Designing a minibinder against ribosomal silencing factor RsfS

The target is RsfS, a ribosomal silencing factor from an unclassified Candidatus Omnitrophota bacterium. The site spans several strands and the helices and loops beside them, where aromatic and aliphatic side chains lie alongside acidic and other polar groups.

Target sequence: MRSKEKALLVVELAKAKLAEDIVILDMRKVSSITDFFVIASASSTKRCQAIAENIELGLSKKEKSTSKIEGYREGLWVLVDAYDVVAHIFYTDVRKFYNLEGLWGDAPRVNLCHKKKKARSKKTSTRR

The starting binder, 79 residues long: MNFLKSSLRTVIKVLFTIALIYYLKGGKKKREKAKEFRKELEEMYEAGKSVEEAEKLYNKYSKYFGDKFKKAAEFFFNQ

Structure prediction before any mutation:
């Protein structure tokens, strides 16, 4: 699976567990450590845990390699390391505390809401 | 701080993310230090260095970032 397709799958898996304020950051021109960040939040630590679990499970169904999850125990900031995609699932207060709005100024965003960058040519088409 | 329970891959991704976030919150000196830290993390990732080396790098830079950075790292590594 290509890294951008994986990032979009991660978004859909997060949405299925009611993740909020989902952003993809294109990290390919920012760093060599990964291709995309997927950043999302939830209003409870239990939902953060459920989102991370669904991402890990959904990715394991599509690929042989397993994700690594850090921060799961507390559910305050859960990182899912899927090699070329890294998901960050924040409890909403923690996301506000660290002020994620500024990340968009330093990394190109992948358009999830049909923003007029190159992402408009890419449509996530899943059968509902 | 004990990074040995995690893989180098994941440690670097955690620290890189924290440095990105902290860069946005800091003044000019802190932003430059966060940029240096991110560059060294990338070099370490590409070189395939050890978790012990990542811990040393974290300790070198954590003094510039204060408690907010340390608390963020503790979400992941202080188990």
């Amino acid at each position: 699976m290509r890294s951008k397709e994986k990032a979009l799958l991660v978004v859909e898996l997060a949405k299925a567990k009611l993740a909020e304020d989902i952003v993809i950051l294109d990290m390919r021109k920012v760093s060599s450590i990964t291709d995309f960040f997927v950043i999302a939040s939830a209003s409870s630590t239990k939902r953060c845990q459920a989102i991370a679990e669904n991402i890990e499970l959904g990715l394991s169904k599509k690929e042989k390699s397993t994700s690594k999850i850090e921060g799961y125990r507390e559910g305050l900031w859960v990182l899912v390391d899927a090699y070329d995609v890294v998901a960050h699932i924040f409890y909403t207060d923690v996301r506000k505390f660290y002020n994620l709005e500024g990340l968009w100024g330093d990394a190109p965003r992948v358009n999830l809401c049909h923003k007029k960058k190159k992402a408009r040519s890419k449509k996530t088409s899943t059968r509902r | 701080m004990n990074f040995l329970k995690s893989s180098l891959r994941t440690v670097i991704k955690v620290l890189f993310t924290i440095a990105l976030i902290y860069y946005l919150k800091g003044g000019k000196k802190k932003r430059e230090k966060a940029k240096e830290f991110r560059k060294e993390l990338e070099e370490m990732y590409e070189a395939g260095k050890s978790v012990e080396e990542a811990e040393k790098l974290y300790n070198k830079y954590s003094k510039y970032f204060g408690d907010k950075f340390k608390k963020a790292a503790e979400f992941f590594f202080n188990q």

All structures and effects on binding here are computed, judged from how a model rates each interface, and none is measured. Each design is compared with the parent sequence, the best one up to that point.

What happens when the binder has arginine in place of Thr10, phenylalanine in place of Ala72 and valine in place of Phe75? Predicted binding is far weaker, and the mutations are dropped. In the parent, Thr10 of the first helix hydrogen-bonds to target Asp81, while Ala72 and Phe75 of the fourth helix lie against target Trp77 and Tyr98. The new design cannot be placed reliably. Crowding or lost aromatic packing could be responsible, but the three effects cannot be separated.

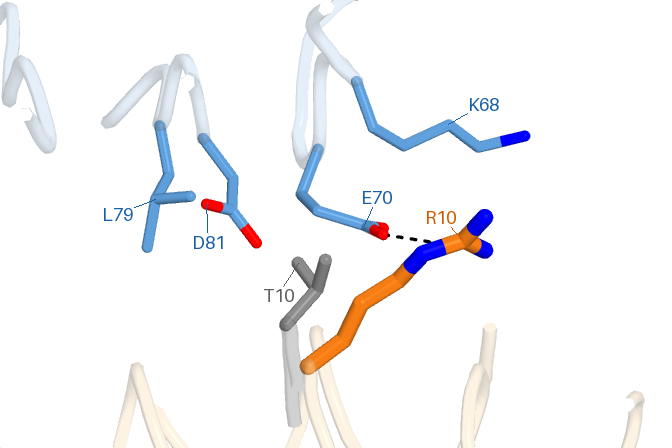
Arginine (orange) in place of Thr10 (gray), with target Lys68, Glu70, Leu79 and Asp81 (blue). Each close-up shows one of several predicted models, with close polar atoms joined by dashes; the text follows the consensus of the predictions, so the two can differ.

How does the binder fare with arginine in place of Phe76? It is expected to be a much weaker binder, so the parent sequence stays. This fourth-helix ring covers target Glu70, Gly71, Trp77 and Leu79. The model finds no dependable arrangement with arginine, whose charge probably suits the nonpolar tryptophan and leucine poorly, even with a glutamate nearby.

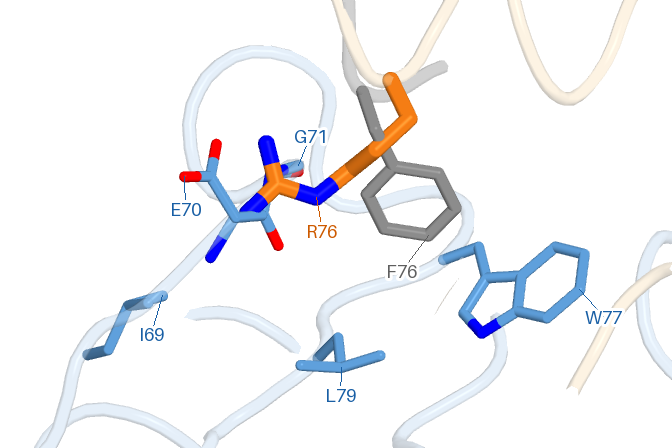
Arginine in place of Phe76, overlaid on the parent's pose, with target Glu70, Trp77 and Leu79.

What about glycine in place of the binder's Lys68? Predicted binding is about the same, and lysine is retained. From the fourth helix, it hydrogen-bonds to the backbone of target Phe97 and rests against that residue and Tyr98. Glycine makes no lasting contact, while binder Leu24 picks up target Ala107 and Pro108. The lysine's contacts appear dispensable, or are offset elsewhere.

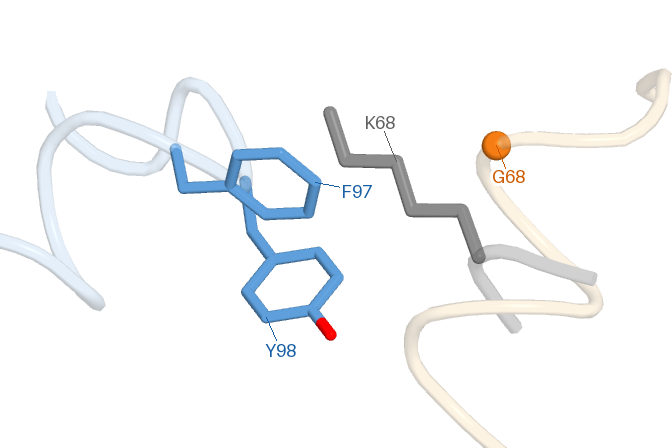
Glycine in place of binder Lys68, with target Phe97 and Tyr98.

What does glycine do in place of Phe76? This mutation is predicted to weaken binding greatly and is not kept. The modelled complex is too uncertain to give new contacts. Glycine has no side chain to cover target Trp77 and Leu79, and its flexibility may also loosen the binder's helix.

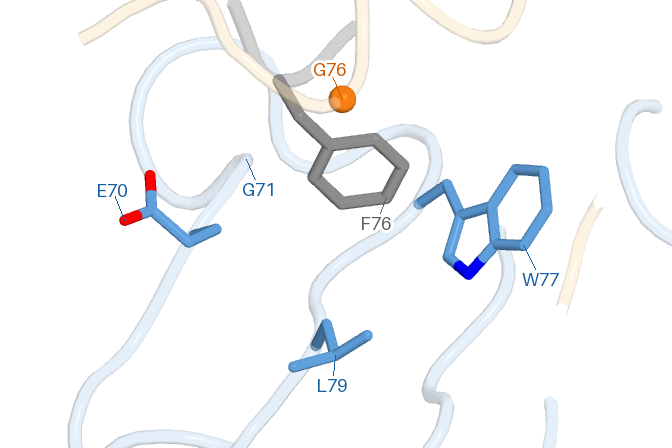
Glycine in place of Phe76, overlaid on the parent's pose, with target Trp77 and Leu79.

Does aspartate in place of Tyr45 change anything? Predicted binding is essentially unchanged, and the parent sequence stands. Tyr45, in the binder's second helix, leans on target Ile33, which the shorter aspartate only grazes. Binder Glu42 now also meets Ile33 and may make up for the missing ring.

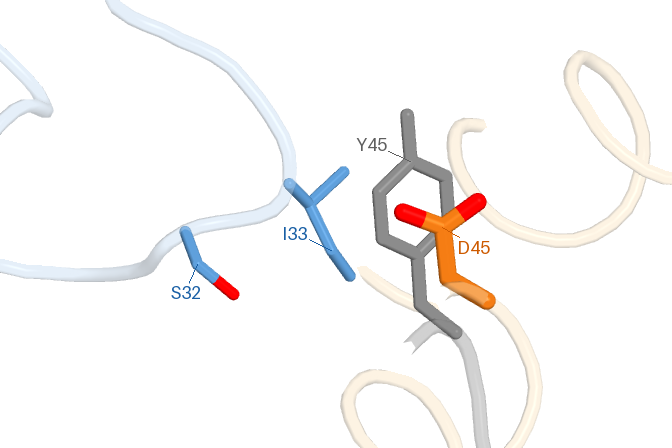
Aspartate in place of Tyr45, with target Ser32 and Ile33.

What follows from valine in place of Ser7? Predicted binding is much weaker, so serine stays. It sits in the loop just before the binder's first helix, touching target Lys68. The valine design has no trustworthy placement, so contacts do not explain the size of the loss. A branched, nonpolar side chain may fit poorly where the helix begins.

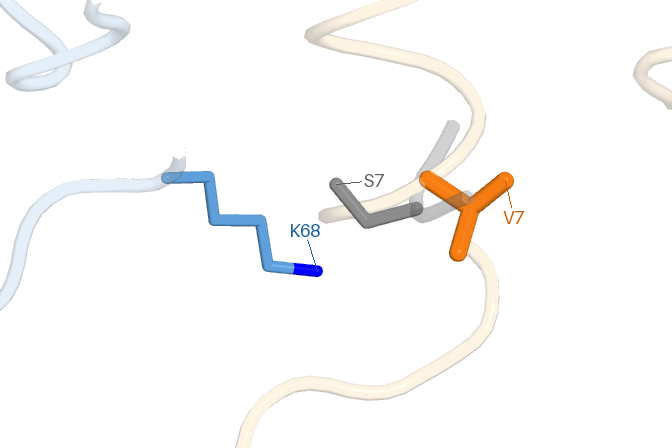
Valine in place of Ser7, with target Lys68.

How do methionine in place of Leu24, tyrosine in place of Glu42 and serine in place of Ala72 act together? They are predicted to weaken binding sharply and are set aside. In the parent, Leu24 meets target Gly102 and Leu103, Glu42 hydrogen-bonds to target Ser31, and Ala72 nestles against target Trp77 and Tyr98. With three binder helices altered and the resulting complex uncertain, no single mutation can be blamed.

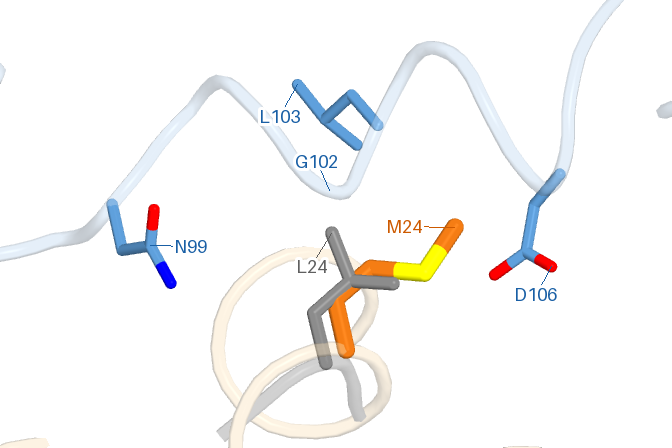
Methionine in place of Leu24, overlaid on the parent's pose, with target Gly102 and Leu103.

What is the effect of tyrosine in place of Ser6? Predicted binding is stronger, and this design becomes the parent sequence. The serine, in the binder's opening loop, hydrogen-bonds to target Glu70, whereas tyrosine packs against it. The broad ring plausibly buries more surface. Other contacts shift too: binder Ser7 gains a hydrogen bond to target Lys68, and binder Thr10 loses its bond to target Asp81.

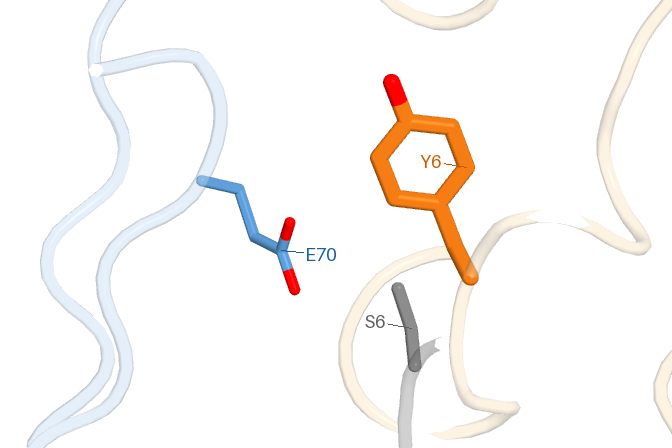
Tyrosine in place of Ser6, with target Glu70.

And tyrosine in place of Phe75? This design is expected to be a weaker binder and is not carried forward. The phenylalanine lies among target Leu76, Trp77, Val94 and Tyr98, but tyrosine keeps only Leu76 and Tyr98. Its hydroxyl is probably costly to bury in this largely nonpolar pocket and may displace the ring.

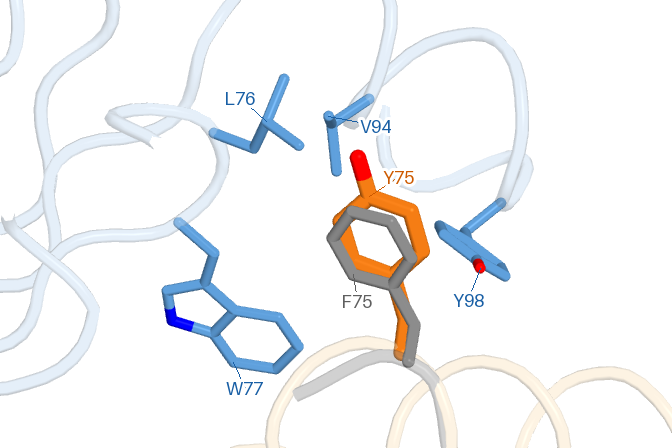
Tyrosine in place of Phe75, with target Leu76, Trp77, Val94 and Tyr98.

What comes of lysine in place of Phe76? Predicted binding is far weaker, and phenylalanine remains. The parent's ring touches target Trp77 and Leu79. Lysine still lies against Trp77 and hydrogen-bonds to its backbone, but loses Leu79. The polar bond seems a poor exchange for the ring's hydrophobic coverage.

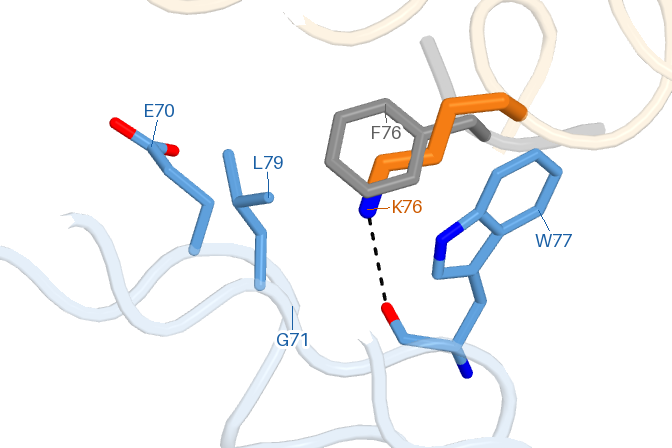
Lysine in place of Phe76, with target Glu70, Gly71, Trp77 and Leu79.

How does histidine behave in place of Thr17? It is predicted to weaken binding, so threonine is kept. Midway along the binder's first helix, Thr17 touches and hydrogen-bonds to target His88. Histidine still touches His88 and reaches target Phe37, Ile39 and Phe90, but bonds to target Trp104 instead. Wider contact need not help: burying a larger polar ring and giving up the His88 bond may cost more than is gained.

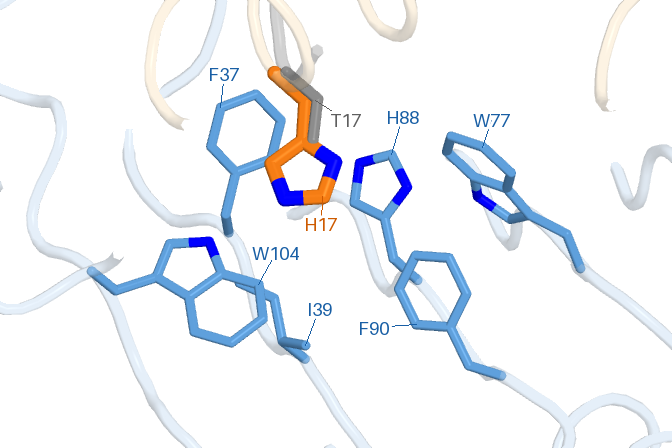
Histidine in place of Thr17, with target Phe37, Ile39, His88, Phe90 and Trp104.

What does valine bring in place of Phe76? The design is expected to be a far weaker binder and is set aside. No reliable complex emerges. Valine is hydrophobic, but is probably too short to span target Trp77 and Leu79 as the ring does, suggesting that size and shape matter here too.

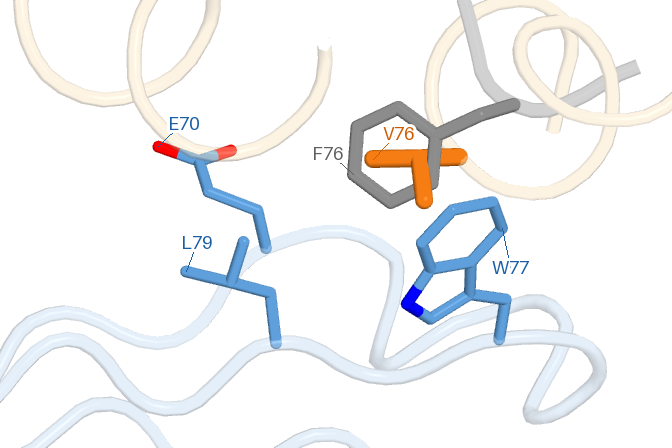
Valine in place of Phe76, with target Glu70, Trp77 and Leu79.

What if the binder takes asparagine in place of Phe16, alanine in place of Leu20 and tyrosine in place of Lys71? Predicted binding is weaker, and the parent sequence is unchanged. Phe16 spreads over target Met27, Ser31, Ile33 and Phe37, whereas asparagine only hydrogen-bonds to Ser31. Alanine keeps the leucine's contact with Met27, and tyrosine scarcely reaches target Tyr98, where the lysine rests. Lost hydrophobic bulk on the first helix is a plausible cause, though no mutation is isolated.

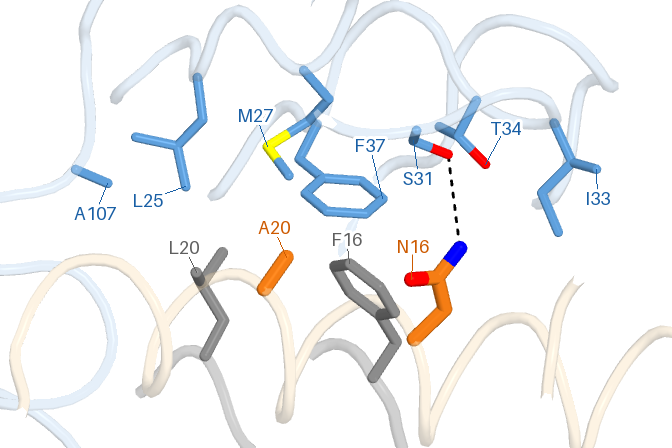
Asparagine in place of Phe16 and alanine in place of Leu20, with target Met27, Ser31, Ile33 and Phe37.

How does alanine do in place of Ile21? It is predicted to leave binding much as it is, and isoleucine stays. This first-helix side chain touches target Leu100 and Trp104. Alanine instead settles against target Leu103, with a hydrogen bond between their backbones. A closer approach may compensate for the smaller side chain.

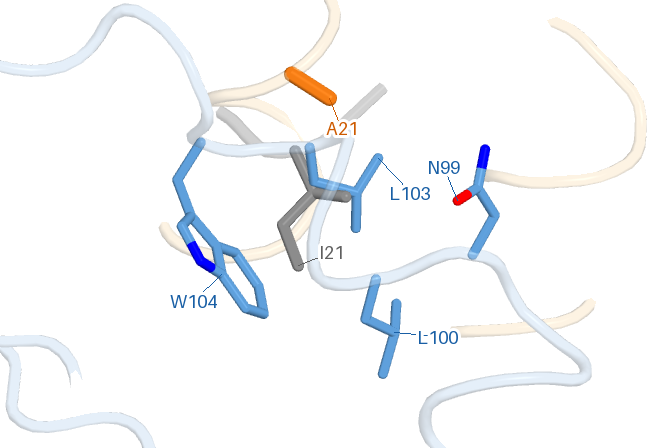
Alanine in place of Ile21, with target Leu100, Leu103 and Trp104.

What results from tyrosine in place of Ser7, asparagine in place of Thr10 and tyrosine in place of Ala72? Predicted binding is much weaker, and none is kept. In the parent, Ser7 hydrogen-bonds to target Lys68, Thr10 touches target Glu70, and Ala72 meets target Tyr98. The new arrangement is uncertain. Large rings may not fit where small residues sit, but each mutation's share is unknown.

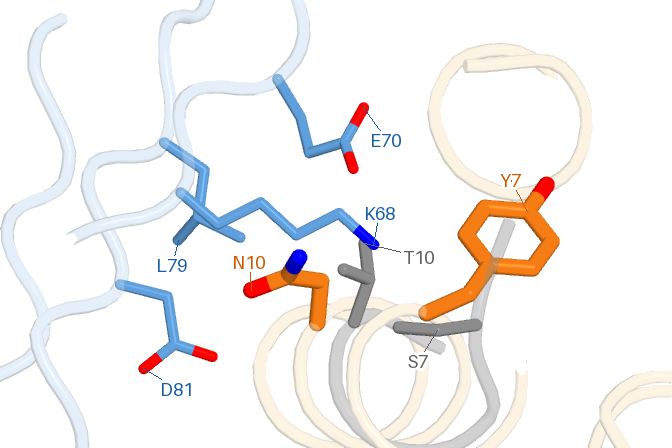
Asparagine in place of Thr10 and tyrosine in place of Ser7, overlaid on the parent's pose, with target Lys68, Glu70 and Asp81.

What about leucine in place of Ile18? It is predicted to strengthen binding and joins the parent sequence. Both side chains reach from the binder's first helix to target Trp77, so the contacts do not explain the gain. Leucine branches farther from the backbone, which generally suits a helix and may fit the tryptophan more snugly.

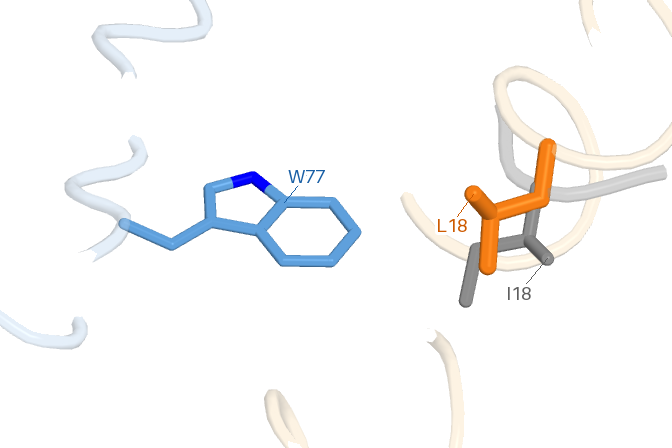
Leucine in place of Ile18, with target Trp77.

How does the binder respond to isoleucine in place of Lys13, leucine in place of Phe16 and isoleucine in place of Arg38? It is expected to be a stronger binder, and all three mutations are carried forward. Lys13, on the first helix, forms a salt bridge with target Asp81 and hydrogen-bonds to the backbone of target Tyr83. Isoleucine gives these up, keeps the lysine's contacts with target Ile33 and Val86, and adds target Phe37 and Leu79. Binder Arg9 pairs with Asp81 and now bonds to the backbones of Ile33 and Tyr83.

Leu16 keeps target Met27 but loses Ser31 and Ile33, while Ile38, on the second helix, just brushes target Val30 where arginine makes no lasting contact. A nonpolar residue in the hydrophobic patch, with Arg9 serving the polar rim, is a plausible explanation, although no mutation is tested alone.

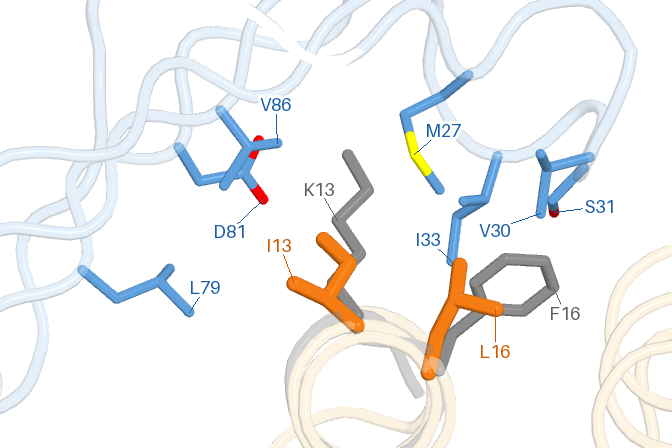
Isoleucine in place of Lys13 and leucine in place of Phe16, with target Met27, Ile33, Leu79, Asp81 and Val86.

What happens with serine in place of Leu18? Predicted binding is far weaker, so leucine remains. The small, polar serine loses the contact with target Trp77 and finds no other steady partner. It probably leaves part of that ring uncovered.

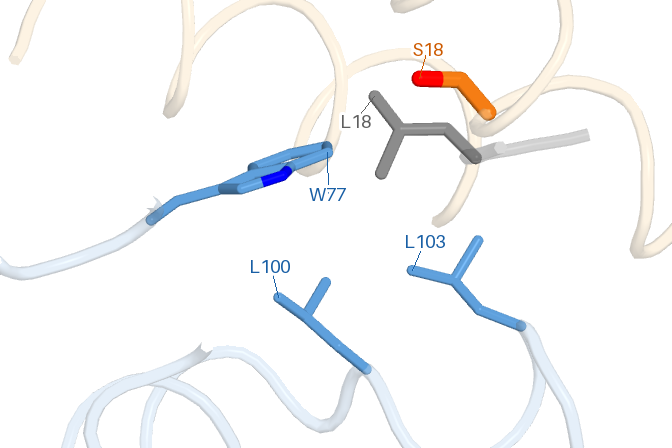
Serine in place of Leu18, with target Trp77, Leu100 and Leu103.

What do valine in place of Arg9, aspartate in place of Glu46 and histidine in place of Phe76 do together? They are predicted to weaken binding greatly, and the parent sequence stands. Valine only skims target Asp81, losing the arginine's salt bridge and backbone hydrogen bonds. Aspartate loses the glutamate's faint contact with target Ser32, and histidine keeps target Trp77 but not Leu79. The losses at binder positions 9 and 76 could both matter, but they cannot be told apart.

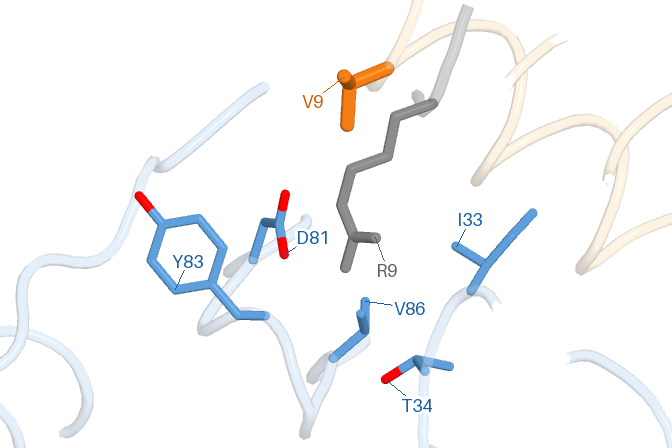
Valine in place of Arg9, with target Ile33, Asp81 and Tyr83.

The best design overall has tyrosine in place of Ser6, isoleucine in place of Lys13, leucine in place of Phe16, leucine in place of Ile18 and isoleucine in place of Arg38. Its predicted binding is far stronger than the starting binder's, and its interface is modelled with confidence.

Its sequence: MNFLKYSLRTVIIVLLTLALIYYLKGGKKKREKAKEFIKELEEMYEAGKSVEEAEKLYNKYSKYFGDKFKKAAEFFFNQ

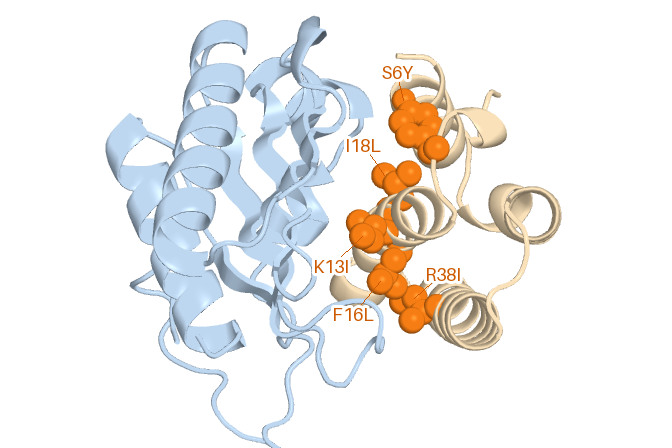
The whole final complex, with the target pale blue, the binder pale orange and side chains that differ from the start as orange spheres.

The predictions favor a binder whose first and fourth helices surround target Trp77 with hydrophobic side chains. Binder Phe76 spans target Trp77 and Leu79, and every design that replaces it fares far worse. Binder position 75 prefers phenylalanine to tyrosine, and position 18 prefers leucine to isoleucine and, by a wide margin, to serine. Tyrosine at position 6 is favored against target Glu70. Aliphatic residues at positions 13 and 16 suit the patch around target Met27, Ile33 and Phe37, though that evidence comes from combined mutations.

Among polar contacts, the predictions favor threonine at binder position 17 beside target His88, serine at position 7 and, less certainly, arginine at position 9 against target Asp81. Binder positions 21, 45 and 68 each tolerate a smaller residue. They disfavor charged or small side chains at position 76, added hydroxyls at positions 18 and 75, and histidine at position 17. Anything larger than alanine at position 72 also deserves caution, although it is only tried alongside other mutations.